# A nanobody against the helical face of a Nif11 domain-containing protein

The nanobody covered a mostly helical surface of its target, a Nif11 domain-containing protein from Bacillota. That surface combined hydrophobic side chains with polar and charged ones, and all three of the binder's CDR loops reached it.

Target sequence: MDIKAKIDEIVNKVKSDPNFADKFKNEPIKAVEDVIGVDLPDDVINNVVETVKSKVNFDGIADKLGGLGGLFGGNN

Starting nanobody: QVQLVETGGGLVQAGGSLRLSCATSGFTFIHKLMGWYRQAPGKERELVASIFGESFTEYADSVKGRFTISRDNAKNTISLEMNSLKPDDTAVYYCNIENLAIPGDENWGQGTQVTVSS

Backbone model:
Amino acid sequence: MDIKAKIDEIVNKVKSDPNFADKFKNEPIKAVEDVIGVDLPDDVINNVVETVKSKVNFDGIADKLGGLGGLFGGNN
Amino acid sequence: QVQLVETGGGLVQAGGSLRLSCATSGFTFIHKLMGWYRQAPGKERELVASIFGESFTEYADSVKGRFTISRDNAKNTISLEMNSLKPDDTAVYYCNIENLAIPGDENWGQGTQVTVSS
């Protein structure tokens, strides 16, 4: 199983599907298990959940910063 | 930037064993997909083994049952134990760490040569 590809799939679903995003927010382990489709140890599932959360948060921060690109010239 | 330093390569006879080690610069392993890749002359680089988190491991079919990837959080190392080595295992072996939470945050070691003589 390609764990990186599965994590990317989950991140994309969180960003694009409001129903899946709500499921992930309320029942993150189950939402992850539904996409992965096989039984994995709880420590692996928890790491996937935390990685998805961190990547979604990082992408949200990156989107906010992308709008600032021409404003801070000259001070550094 | 994470620095990765591989050790343990060398020349060994077929049927022998080597243990590769990859020292890391003291980061947490959460979010990280860590692995060993190899590249033989004239071939593309291929995944040998990977570990995600503490316990999720994957192996290339050609090395299953002979190679074992592990990590040691206290020493900040990733290891590849290679047993029953074959001439076809001859390659440069690379350590790789990718932070799956940050696009483009991937680091490679310089590689260590493994040569298996018949």

All structures and outcomes here were computed, and none was measured in an experiment. Residues are numbered sequentially along each chain, not by an antibody scheme. A script chose the changes, and each variant was compared with its parent, the best design up to that point.

## CDR3 beside the target's Phe58

Changing the binder's Pro103 to serine (Pro103Ser) gave a large predicted loss. The proline had rested against the target's Phe58, whereas the variant could not be placed reliably on the target. In this parent, the ring may have helped through its nonpolar contact or by stiffening the loop.

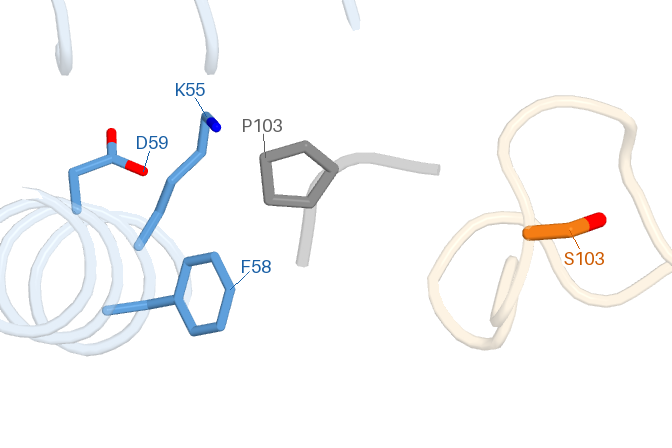
Pro103Ser overlaid on the parent's pose near target Lys55, Phe58 and Asp59, with the old side chain gray, the new one orange and target residues blue. Throughout, dashed lines are the polar contacts of just the one model drawn; only those that persist from model to model count as bonds in the text.

Pro103Phe also brought a large predicted loss. Phenylalanine might in principle have stacked against the target's Phe58, but no dependable binding arrangement emerged. Hydrophobic character alone was apparently no substitute for proline.

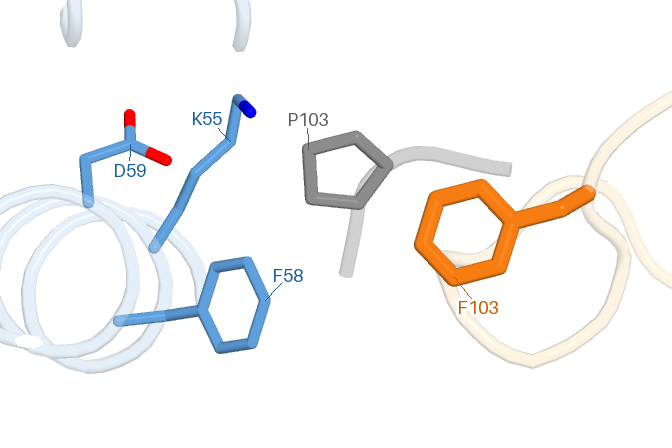
Pro103Phe overlaid on the parent's pose near target Lys55, Phe58 and Asp59.

## CDR1 and CDR2 along the helices

Ile30Leu and Glu58Lys together produced a predicted gain and were carried forward. Binder residue 30, in CDR1, shifted its contact from the target's Glu50 to Asn47, while the neighboring His31 lost its hydrogen bond to target Thr51. Binder residue 58, in CDR2, only grazed the target's Met1 before and after. Lysine could have suited this acidic target better than glutamate, but neither change was tested alone.

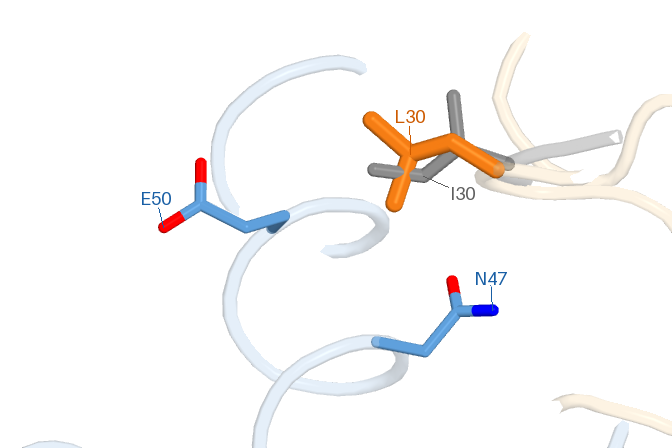
Ile30Leu with target Asn47 and Glu50.

Phe56Leu, in CDR2, earned a predicted gain and joined the parent. The phenylalanine had spread across the target's Met1, Ile3, Leu40 and Val44, while leucine touched just Ile3 and Val44. The smaller branched side chain may have fitted between those residues more comfortably, even though it covered less surface.

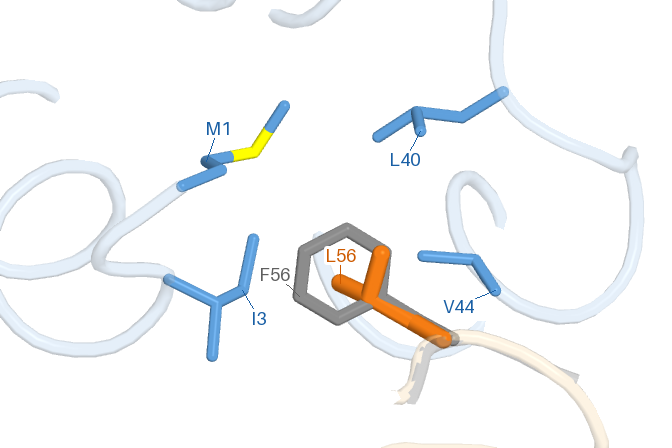
Phe56Leu with target Met1, Ile3, Leu40 and Val44.

## Across the three loops

The combination of Leu33Tyr, Leu56Phe, Leu100Pro and Pro103Tyr ended in a large predicted loss. In the parent, Leu33 had brushed the target's Ile3 and Lys4, Leu56 had met Ile3 and Val44, Leu100 had leaned on Lys4, and Pro103 on Phe58. The variant's position on the target was uncertain. It reversed the favorable change at 56 and put a backbone-restricting proline into CDR3, but no single change could be blamed.

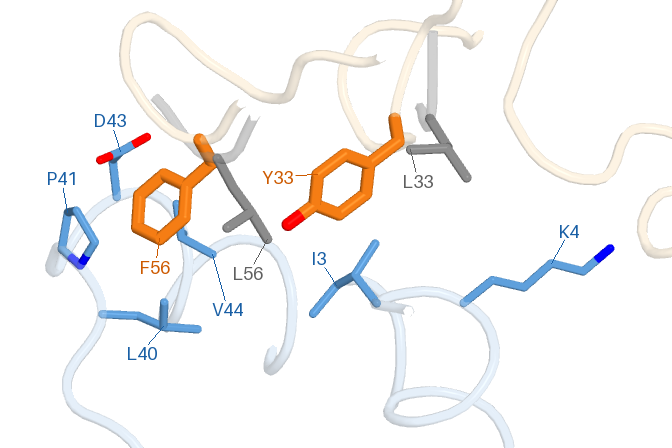
Leu56Phe and Leu33Tyr overlaid on the parent's pose near target Ile3, Lys4, Leu40, Pro41, Asp43 and Val44.

A large predicted loss followed Phe29Tyr, Phe52Asp, Glu98Gly and Leu100Tyr, and no credible complex was modelled. Phe29 had only skimmed the target's Asn47, but Phe52 had sat among Ile3, Ile7, Val44, Asn47 and Val48. Glu98 had formed a salt bridge with target Lys4, which Leu100 also touched. Placing a charge in a hydrophobic patch and removing a salt bridge were both plausible causes.

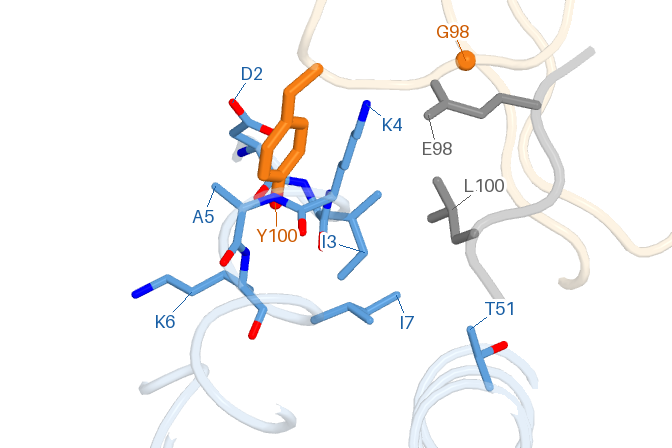
Leu100Tyr and Glu98Gly overlaid on the parent's pose near target Asp2 through Ile7 and Thr51.

## Around the target's Thr51 and Ser54

Ala101Trp, in CDR3, led to a large predicted loss. Alanine had contacted the target's Ser54, and tryptophan extended to Lys55 and Phe58 as well. However, the binder's His31 lost its hydrogen bond to Ser54, and its Ile102 came away from Phe58. The bulky ring seemed to make its new contacts by displacing its neighbors.

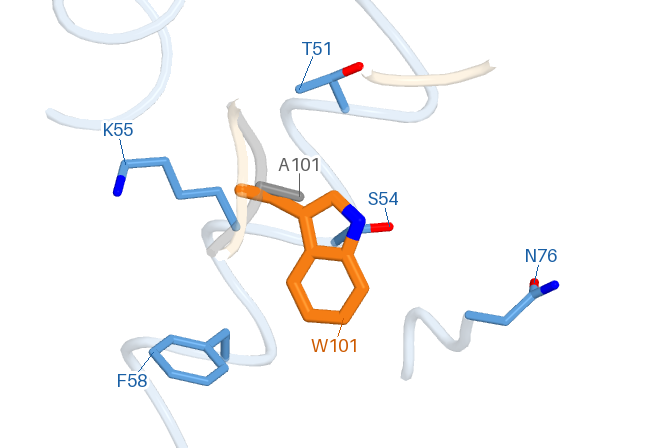
Ala101Trp with target Thr51, Ser54, Lys55, Phe58 and Asn76.

Phe29Tyr, His31Ser, Glu54Asn and Pro103Ser jointly yielded a predicted gain, and this variant became the parent. Tyr29 stayed at the fringe of the target's Asn47. Ser31 kept the backbone hydrogen bond to Asn47 and hydrogen-bonded to Thr51, where histidine had bonded to Ser54. The binder's Asn54 preserved a backbone hydrogen bond to target Asp43 while removing a negative charge from beside it, which probably eased repulsion.

Ser103 traded the contact with target Phe58 for a hydrogen bond to Lys55. The same change had been costly alone in the starting design, so either its effect depended on its surroundings or the other changes outweighed it. The gain could be assigned only to the group.

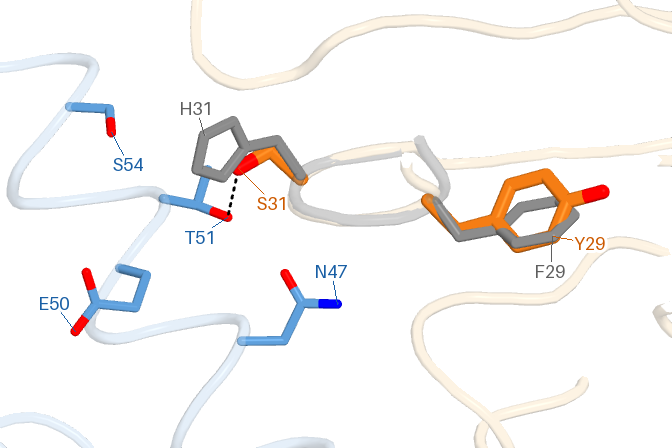
His31Ser and Phe29Tyr with target Asn47, Glu50, Thr51 and Ser54.

## The CDR2 turn and its neighbors

With Gly53Ser came a large predicted loss. The binder's glycine had lightly touched the target's Asp43 and Asn47, and the serine variant had no well-defined placement. Such slight contacts explained little, but glycine may have allowed a backbone shape or a close approach that a side chain prevented.

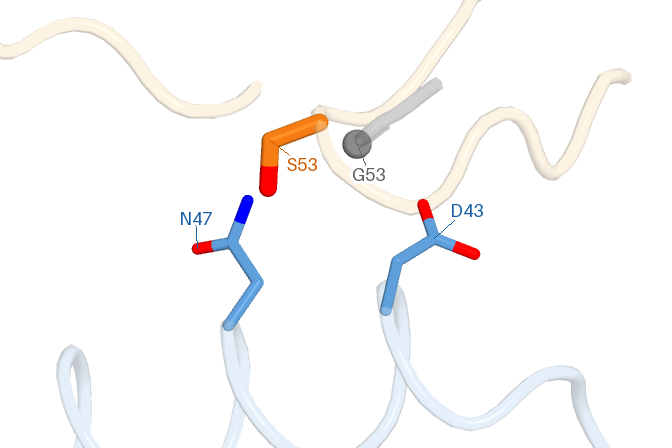
Gly53Ser overlaid on the parent's pose near target Asp43 and Asn47.

Pairing Ser31Tyr with Phe52Ser caused a large predicted loss and left the binding geometry unresolved. Ser31 had hydrogen-bonded to the target's Asn47 and Thr51, and Phe52 had covered the hydrophobic patch. Tyrosine could have crowded the first site, and serine could have left the second unfilled.

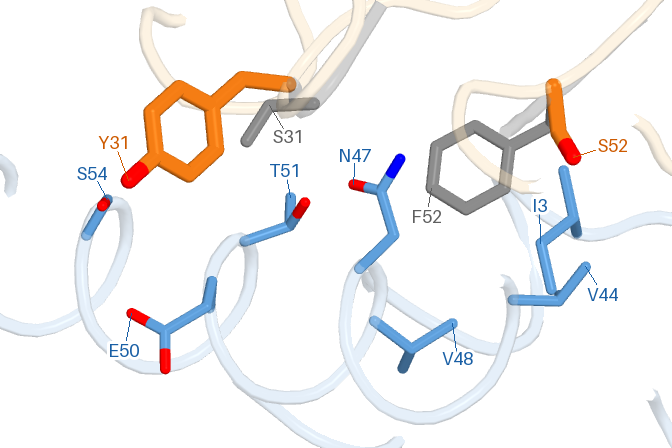
Ser31Tyr and Phe52Ser overlaid on the parent's pose near target Ile3, Val44, Asn47, Val48, Glu50, Thr51 and Ser54.

## CDR3 between the target's Lys4 and Ser54

Leu100His with Ala101Val registered a large predicted loss. The parent's contacts, Leu100 with target Lys4 and Ala101 with target Ser54, gave way to an unreliable model of the complex. Histidine may have been a poorer partner for lysine's hydrocarbon stem, or valine too broad for alanine's space.

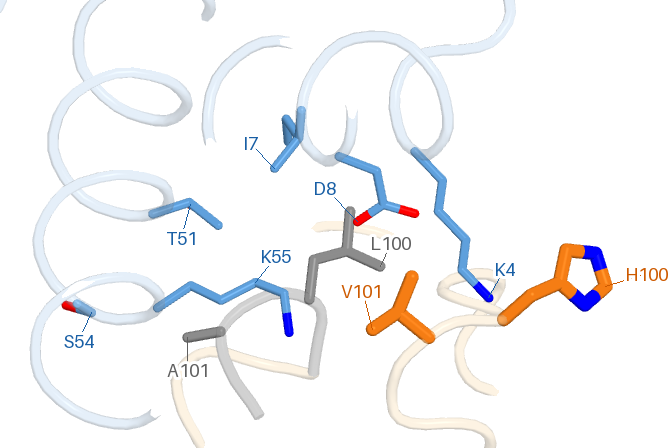
Leu100His and Ala101Val overlaid on the parent's pose near target Lys4, Ile7, Asp8, Thr51, Ser54 and Lys55.

## The hydrophobic patch and adjoining CDR1

Phe52Met and Asn54Met together incurred a large predicted loss, although the contacts changed little. Met52 still reached the target's Ile3, Ile7, Asn47 and Val48, missing Val44, and Met54 retained the backbone hydrogen bond to Asp43. A flexible chain may have filled the patch less well than a rigid ring, though the change at 54 could also have contributed.

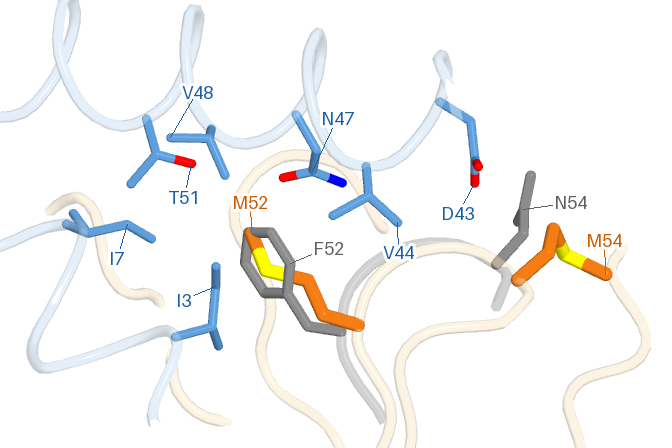
Phe52Met and Asn54Met with target Ile3, Ile7, Asp43, Val44, Asn47, Val48 and Thr51.

On its own, Phe52Gln gave a large predicted loss. Phenylalanine's fit among the target's isoleucines and valines was replaced by no trustworthy arrangement at all. This isolated the importance of binder position 52, where a polar amide would probably have shed water without finding enough hydrogen-bond partners.

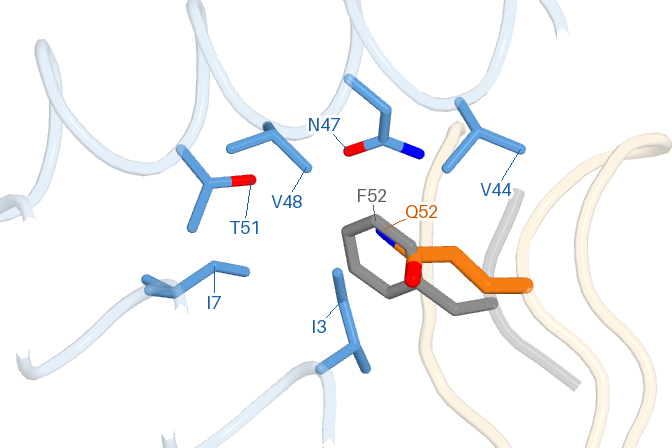
Phe52Gln overlaid on the parent's pose near target Ile3, Ile7, Val44, Asn47, Val48 and Thr51.

Lys32Tyr, in CDR1, delivered a predicted gain and was kept. Neither side chain made lasting contact with the target. Nearby, the binder's Leu30 acquired a backbone hydrogen bond to target Asn47, while Ser31 lost its bonds to Asn47 and Thr51 but still lay against Thr51. Tyrosine may have acted indirectly by reshaping the loop, although these contacts did not explain the gain.

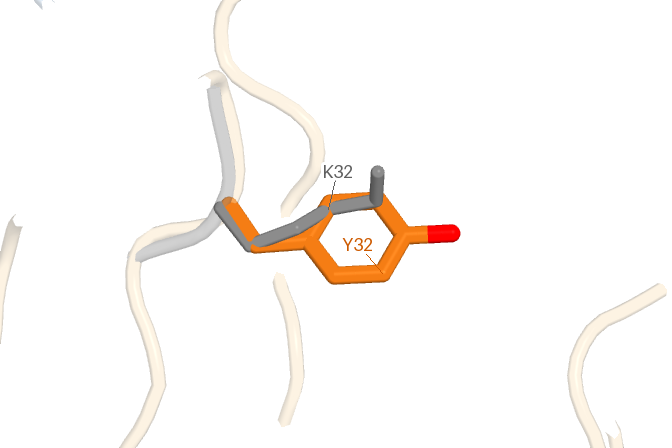
Lys32Tyr, with no target residue close enough to be drawn.

For Phe52His, the result was a large predicted loss and a complex too uncertain to interpret. Histidine offered a flat aromatic ring, but a smaller and more polar one than phenylalanine's. The target's Ile3, Ile7, Val44 and Val48 appeared to need hydrophobic bulk as well as ring shape.

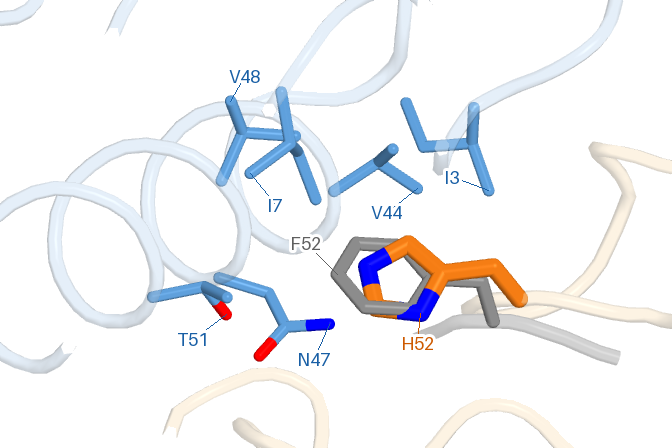
Phe52His with target Ile3, Ile7, Val44, Asn47, Val48 and Thr51.

Shortening the binder's residue 56 with Leu56Ala meant a large predicted loss. Alanine still touched the target's Val44 but no longer reached Ile3. Taken with the earlier comparison against phenylalanine, this suggested a preferred size, with leucine long enough to span both residues without excess bulk.

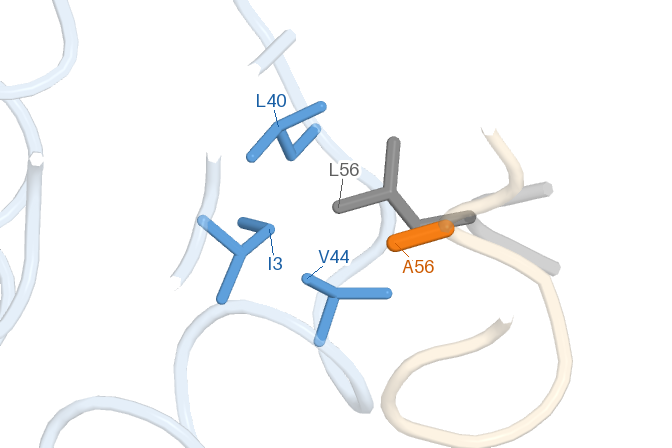
Leu56Ala with target Ile3, Leu40 and Val44.

## CDR3 at Ser54 and the adjacent loops

Ala101Trp, tried in the current parent, again showed a large predicted loss. Alanine had remained against the target's Ser54, and this time the tryptophan variant could not be positioned with any certainty. The intervening changes had apparently made no room for it.

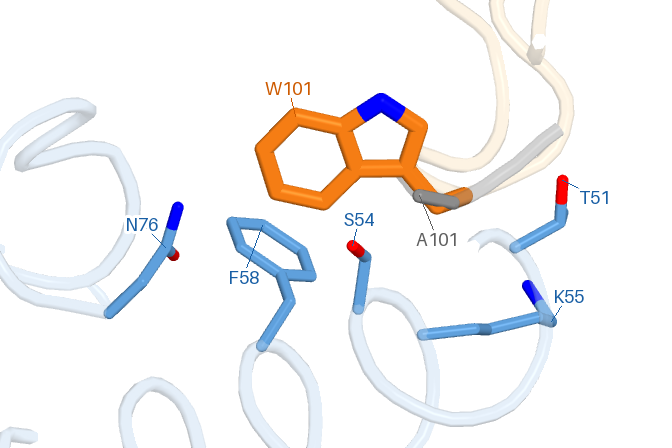
Ala101Trp with target Thr51, Ser54, Lys55, Phe58 and Asn76.

Ala101Phe likewise suffered a large predicted loss, with no convincing placement to replace alanine's contact with target Ser54. Every larger residue tried at binder position 101 had fared poorly, alone or in company, which pointed to a tight space against the helix.

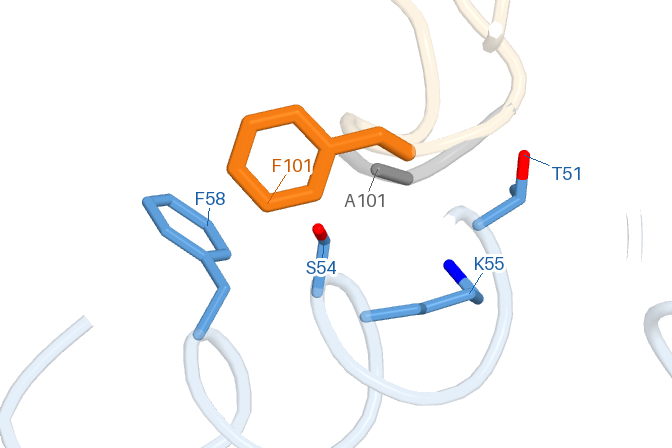
Ala101Phe with target Thr51, Ser54, Lys55 and Phe58.

Combining Ser31Thr, Phe52Leu, Gly53Arg and Ser103Tyr resulted in a large predicted loss, and the variant's orientation was left in doubt. The changes altered Ser31 against target Thr51, Phe52 in the hydrophobic patch, Gly53 near Asp43 and Asn47, and Ser103 at its hydrogen bond to Lys55. Earlier single changes made positions 52 and 53 likely suspects, but leucine's own effect at 52 remained unknown.

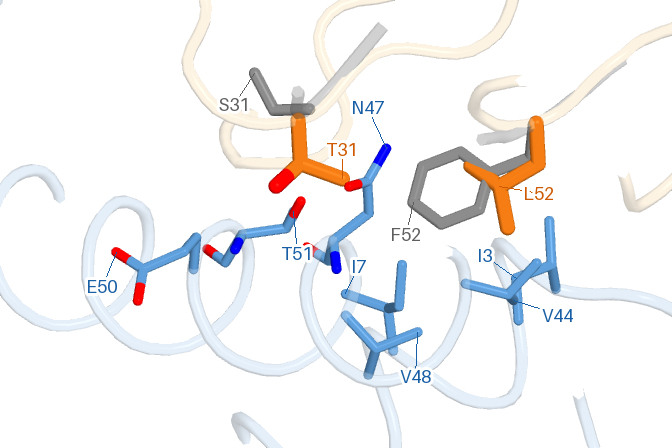
Phe52Leu and Ser31Thr overlaid on the parent's pose near target Ile3, Ile7, Val44, Asn47, Val48, Glu50 and Thr51.

## What the target wanted from a binder

The best design was the parent established by Lys32Tyr, which also carried Phe29Tyr, Ile30Leu, His31Ser, Glu54Asn, Phe56Leu, Glu58Lys and Pro103Ser. It represented a large predicted gain over the start, and its interface was modelled with confidence.

Final nanobody: QVQLVETGGGLVQAGGSLRLSCATSGFTYLSYLMGWYRQAPGKERELVASIFGNSLTKYADSVKGRFTISRDNAKNTISLEMNSLKPDDTAVYYCNIENLAISGDENWGQGTQVTVSS

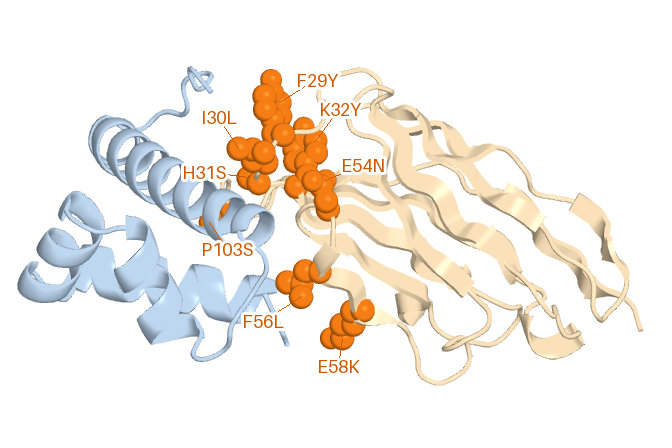
The whole final complex, with the target pale blue, the binder pale orange and side chains that differ from the start as orange spheres.

The predictions favored a well-fitted hydrophobic center in CDR2. The binder's Phe52 covered the target's Ile3, Ile7, Val44, Asn47 and Val48, while the medium-sized Leu56 bridged Ile3 and Val44. Glycine was preferred at 53, and the neutral Asn54 held a backbone hydrogen bond to target Asp43, although its benefit was never isolated.

In CDR3, the favored design held target Lys4 with the acidic Glu98 and nonpolar Leu100, both changed only in combinations. It placed the small Ala101 against target Ser54, Ile102 against Phe58, and Ser103 in a hydrogen bond with Lys55. In CDR1, Leu30 met the target's Asn47 and Glu50, the compact Ser31 met Thr51, and tyrosine was favored over lysine at 32 despite making no steady contact.

The predictions argued against polar residues at binder position 52, serine at 53, alanine or phenylalanine in place of Leu56, and aromatic bulk at 101 or 103. At both 56 and 101, the side chain that touched the most target residues was not the one they favored.